The target is a response regulator receiver domain-containing protein from Oxalobacteraceae.

Target sequence: MSPAHHTRVLIVDDNRDAADLLSELLIINGYTTRTAYDGFMALDAAMSFEPEIVILDLGMPKYSGNEVAPMLRQVKKLENAYIIALTAWGDAESRALTSRTGFDLHLTKSVTMQELLGAVKAGRMRSATL

Starting minibinder sequence: PPPPELSDEQLRQIGAIVSRLVNRRIRRGEPEAEVKARLLYQAGKLFPDYDPELYRDENGRPAVRFVPKPQ

Every structure and outcome described here is a computed prediction, not a measurement.

Our model estimates that the binder mutation Arg27→Ala greatly diminishes binding. Arg27, in the first helix, has no lasting contact with the target, yet the variant cannot be placed on the target reliably. The contacts do not explain this loss. The starting design remains the reference, on which variants are built and against which they are judged.

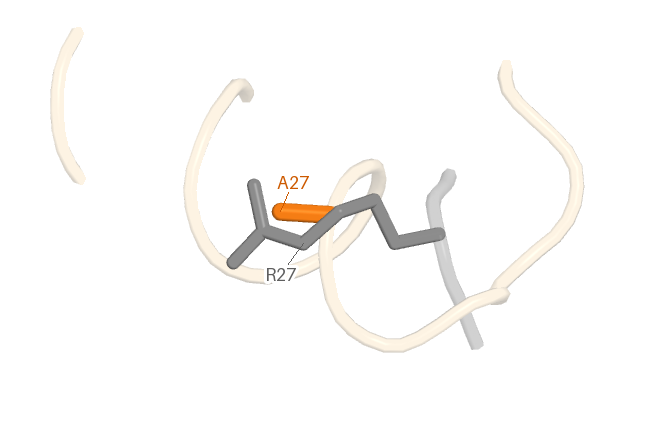
Arg27→Ala, with the old side chain gray and the new one orange; target residues, blue in other close-ups, are too distant to be drawn. These views use one predicted model apiece and draw its polar contacts as dashes; only those that persist from model to model count as bonds in the text.

The predicted consequence of Arg38→Gln is much weaker binding. Arg38, in the binder's second helix, lies against target Asp17 and forms a salt bridge with it. Glutamine can donate hydrogen bonds but has no charge, which may be why no dependable complex emerges.

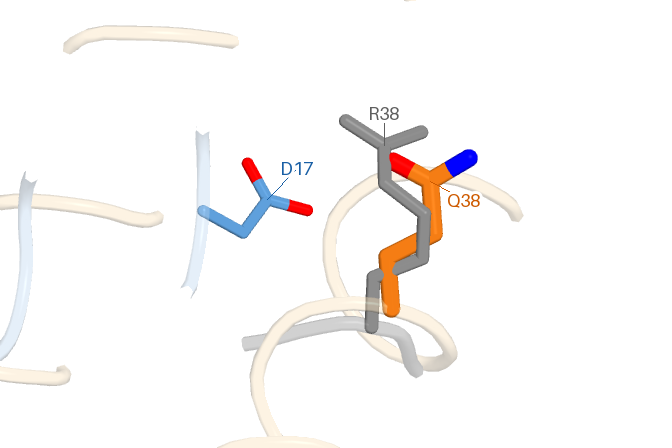
Arg38→Gln beside target Asp17.

The Gln42→Met, Ala43→Met variant shows far poorer predicted binding. In the reference's second helix, Gln42 rests on target Ala18 and Ala43 grazes target Leu21. With two methionines the binding geometry becomes uncertain. Lost polarity at 42 or added bulk at 43 could be responsible.

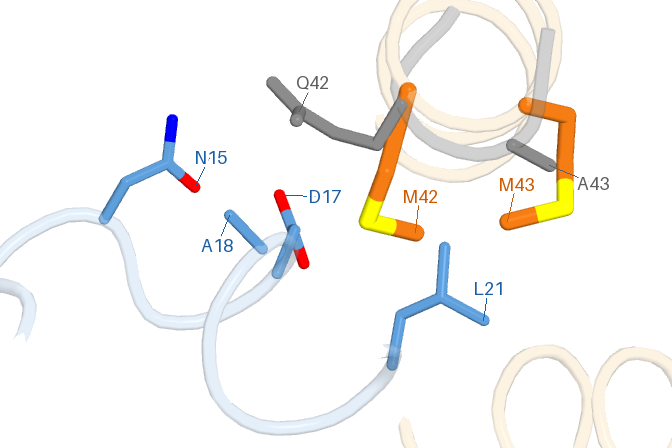
Gln42→Met and Ala43→Met, laid onto the reference pose near target Asn15, Asp17, Ala18 and Leu21.

Our model estimates that Ile17→Val greatly boosts binding. From the first helix, valine meets the same target residues as isoleucine: Glu24, Leu25 and Ile28. Elsewhere, binder Gln42 gains contact with target Asp17. Valine keeps the branched, nonpolar character with one carbon fewer, so it may let the binder settle more closely against the target helix. This variant becomes the reference.

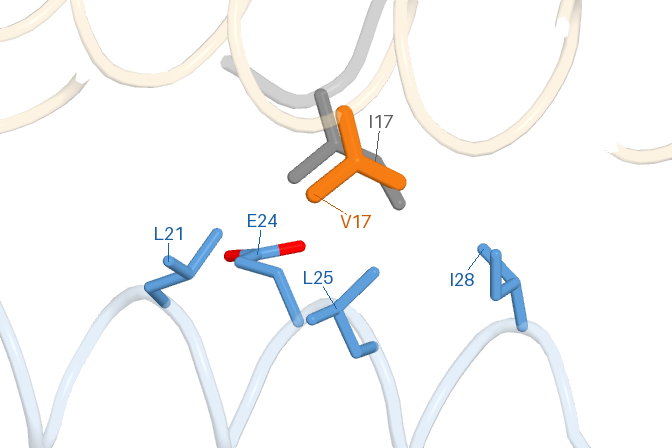
Ile17→Val among target Leu21, Glu24, Leu25 and Ile28.

The computed consequence of Ala43→Lys is sharply weakened binding. The alanine only brushes target Leu21, and the lysine variant has no well-defined placement. Both variants with a long side chain at 43 fare badly, suggesting that there is little room here.

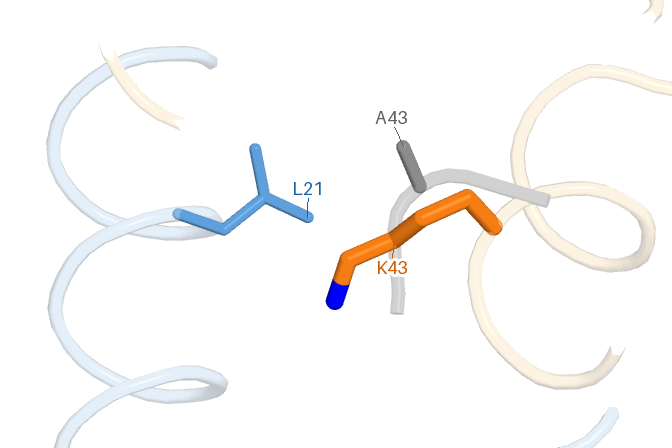
Ala43→Lys next to target Leu21.

The Arg25→Asp variant shows essentially unchanged predicted binding. Arg25, in the first helix, forms salt bridges with target Asp17 and Asp20 and a hydrogen bond to the backbone of target Arg16. Aspartate gives these up and brings a like charge near Asp17. Binder Arg24 meanwhile switches its salt bridge from target Glu24 to Asp20, and binder Gln42 loses contact with Asp17. The switch may partly compensate, or the original ion pairs may be worth little, as is common near solvent. The mutation is not kept.

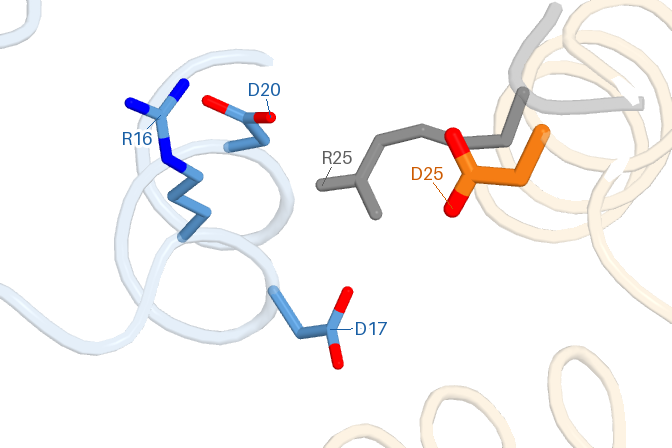
Arg25→Asp facing target Arg16, Asp17 and Asp20.

By our model's estimate, Arg38→Lys together with Phe47→Gly severely diminishes binding. Phe47, in the loop after the second helix, lies against target Leu25 and Met113. Glycine removes that nonpolar surface and loosens the backbone, while lysine alters the partner of target Asp17. No credible arrangement is found, and either mutation could be the cause.

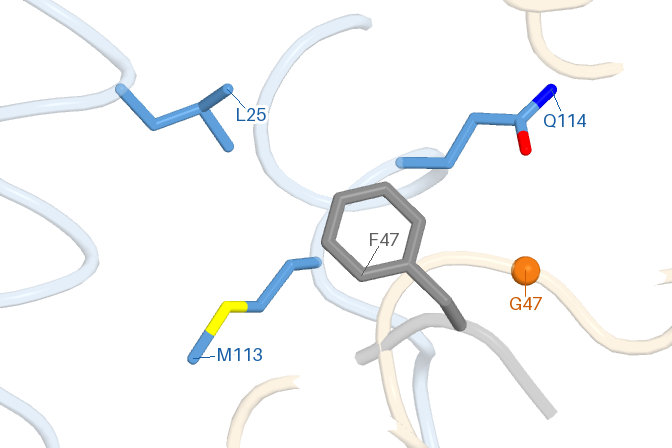
Phe47→Gly near target Leu25, Met113 and Gln114.

The expected consequence of Arg38→Lys alone is also much weaker binding. Lysine still touches target Asp17 but does not form the salt bridge. Positive charge therefore seems insufficient. As glutamine also fares badly, the site probably depends on arginine's reach and its flat guanidinium group, which can engage both oxygens of a carboxylate.

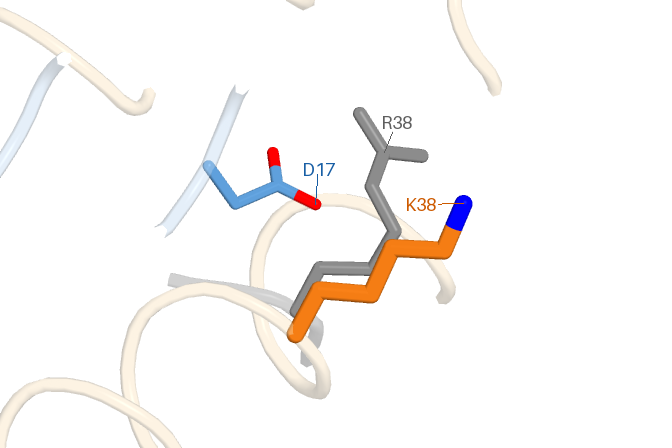
Arg38→Lys beside target Asp17.

The Arg38→Asn, Gln42→Phe variant shows poorer modelled binding. Asn38 scarcely reaches target Asp17, while Phe42 leaves Asp17 and lies against target Ala18, Leu21 and Leu22. Binder Leu46 also picks up Leu22. However, salt bridges disappear between binder position 38 and target Asp17, binder Arg24 and target Glu24, and binder Arg25 and target Asp20. The added nonpolar contact apparently does not repay these losses.

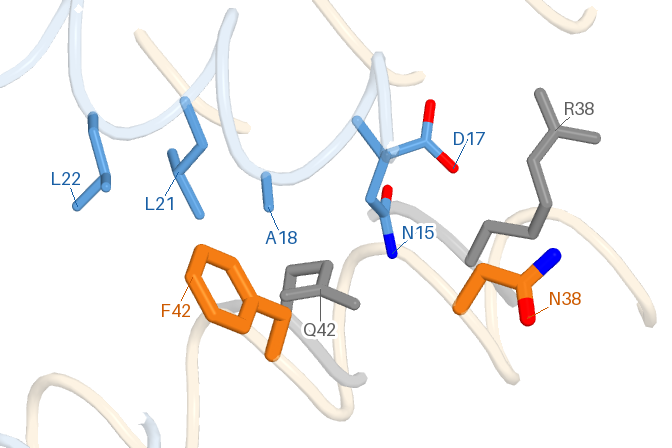
Arg38→Asn and Gln42→Phe with target Asn15, Asp17, Ala18, Leu21 and Leu22.

Our model estimates that Gln42→Glu with Phe47→Leu diminishes binding. Glu42 stays against target Asp17 and Ala18 and adds a hydrogen bond to target Asn15, but Leu47 does not hold the ring's contacts with target Leu25 and Met113. The surrounding packing shifts: binder Ile14 moves from Leu25 to Met113, binder Gln10 also meets Met113, and target Leu21 exchanges binder Leu46 for Val17. Loss of the ring is a plausible cause, though so is a new negative charge beside Asp17.

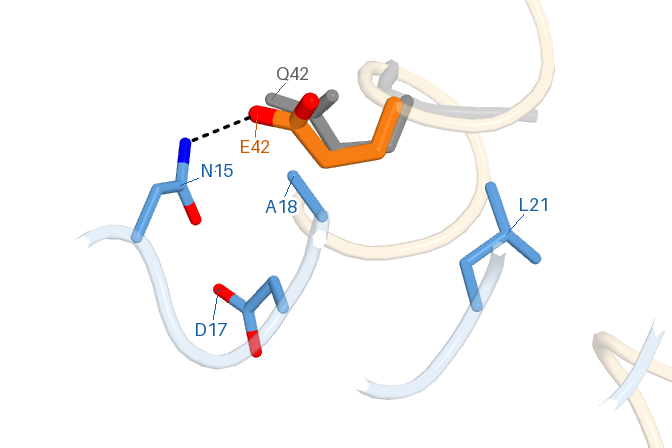
Gln42→Glu near target Asn15, Asp17, Ala18 and Leu21.

The predicted consequence of Arg25→Asn with Leu46→His is greatly weakened binding. Leu46, at the end of the second helix, nestles against target Leu21 and Met113 and makes a backbone-to-backbone hydrogen bond with Met113. The variant has no reliable binding geometry. Because position 25 tolerates aspartate, suspicion falls on the polar histidine in a nonpolar site, although its effect is not isolated.

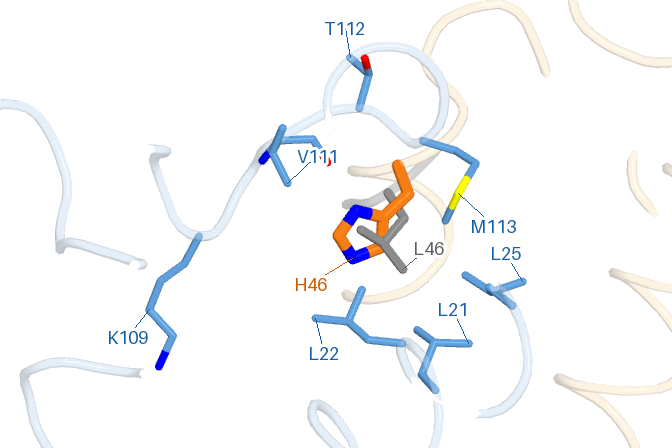
Leu46→His among target residues including Leu21, Leu22, Leu25 and Met113.

The Leu21→Phe variant shows far poorer computed binding. The binder's Leu21, in the first helix, fits against Asp20, Leu21 and Glu24 of the target. With phenylalanine the complex is poorly defined, perhaps because a larger, rigid ring cannot fit between the helices.

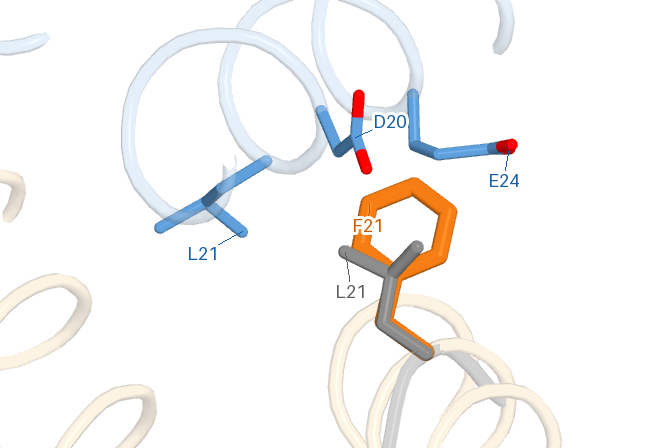
Binder Leu21→Phe, laid onto the reference pose by target Asp20, Leu21 and Glu24.

Our model estimates that Leu21→His in the binder also greatly diminishes binding. Again no trustworthy complex replaces the leucine's fit against target Asp20, Leu21 and Glu24. Since both a polar and a nonpolar ring fare badly, leucine's aliphatic shape probably matters beyond hydrophobicity alone.

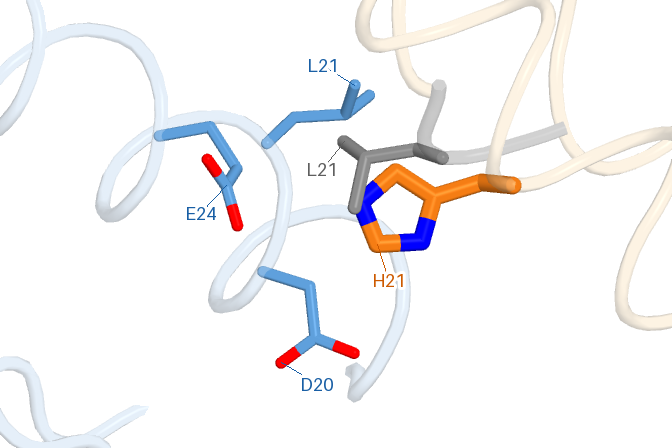
Binder Leu21→His against target Asp20, Leu21 and Glu24.

The predicted consequence of Arg25→Tyr with Phe47→Tyr is strengthened binding. Tyr25 trades the arginine's salt bridges and backbone hydrogen bond for packing against target Arg16 and a hydrogen bond to target Asp20. Tyr47 preserves the ring's contacts with target Leu25 and Met113. Binder Glu30 gains a salt bridge with Arg16, although binder Arg38 now lies near that same positive charge. Tyr25 may make a better neighbor for Arg16, but neither mutation is tested alone. Both pass into the new reference.

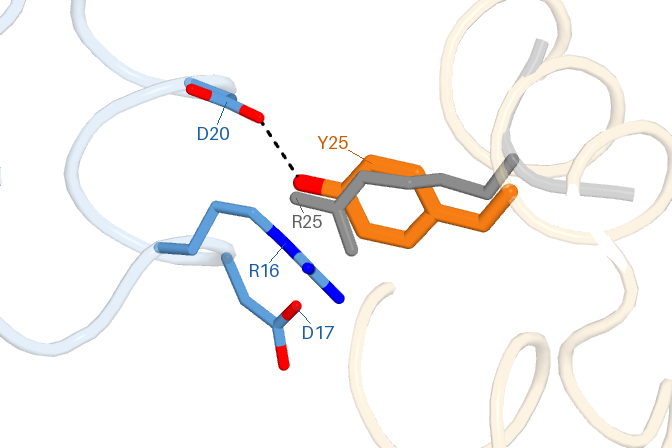
Arg25→Tyr facing target Arg16, Asp17 and Asp20.

The Tyr25→Arg, Leu46→Glu variant shows much poorer predicted binding. Arg25 recovers its salt bridges to target Asp17 and Asp20 and its hydrogen bond to the Arg16 backbone. Glu46 still touches target Leu21 and Met113, but the backbone hydrogen bond to Met113 is gone. Binder Pro48 also parts from target Thr112, and binder Leu21 from target Glu24. Since earlier references carry Arg25, a carboxylate against nonpolar side chains is the likelier main cost, though the reversal at 25 may contribute.

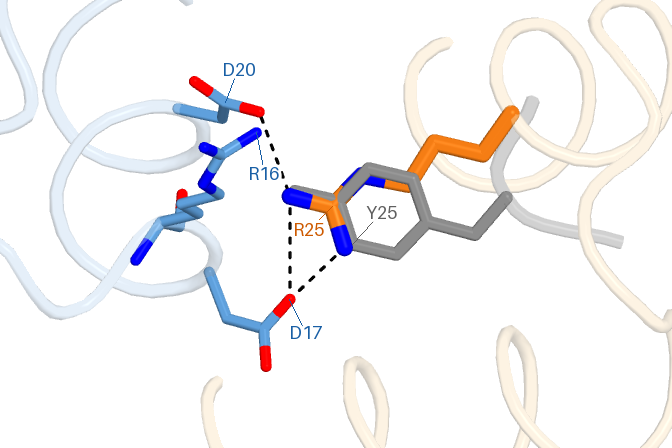
Tyr25→Arg beside target Arg16, Asp17 and Asp20.

Our model estimates that Val22→Ile leaves binding about the same. Neither side chain makes persistent contact with the target from this first-helix position, so the extra carbon presumably has little to act on. The reference keeps valine.

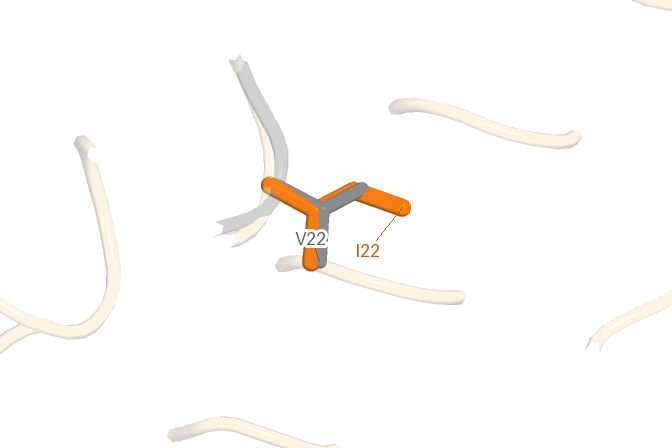
Val22→Ile, with no target residue near enough to be drawn.

The best design overall carries Ile17→Val, Arg25→Tyr and Phe47→Tyr. It is predicted to bind far better than the starting design, and its interface is modelled with confidence.

Final sequence: PPPPELSDEQLRQIGAVVSRLVNRYIRRGEPEAEVKARLLYQAGKLYPDYDPELYRDENGRPAVRFVPKPQ

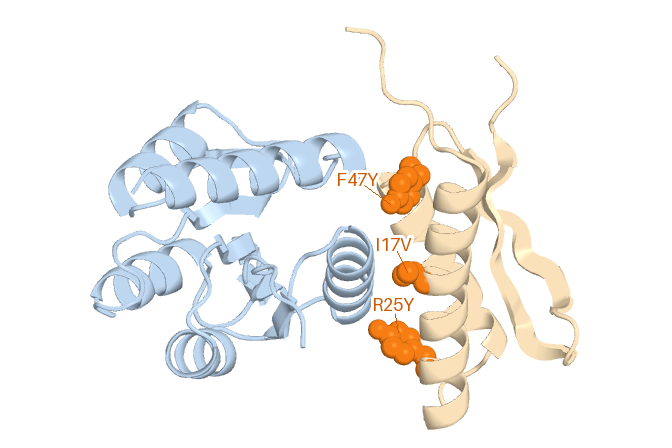
The final complex, with the target pale blue, the binder pale orange, and the side chains from Ile17→Val, Arg25→Tyr and Phe47→Tyr as orange spheres.

The predictions favor a binder that covers the target's nonpolar patch of Leu21, Leu25, Ile28 and Met113 with closely fitting side chains. On the binder, this means valine rather than isoleucine at 17 and leucine at 21. Evidence from paired mutations also points to an aromatic ring at 47 and to leucine at 46, with its backbone hydrogen bond to target Met113.

Along the target's acidic stretch, the predictions favor arginine at binder position 38, paired with Asp17, while binder Arg20 and Arg24 meet Glu24 in the final model. Binder position 25 need not be positive, and the best design places tyrosine there, against target Arg16 and Asp20. It also retains Gln42 against target Ala18. The binder changes to avoid are rings at 21, long side chains at 43, replacement of Arg38 even by lysine, and probably polar residues at 46 or loss of the ring at 47. Arg27 is also best kept, although it makes no lasting contact with the target.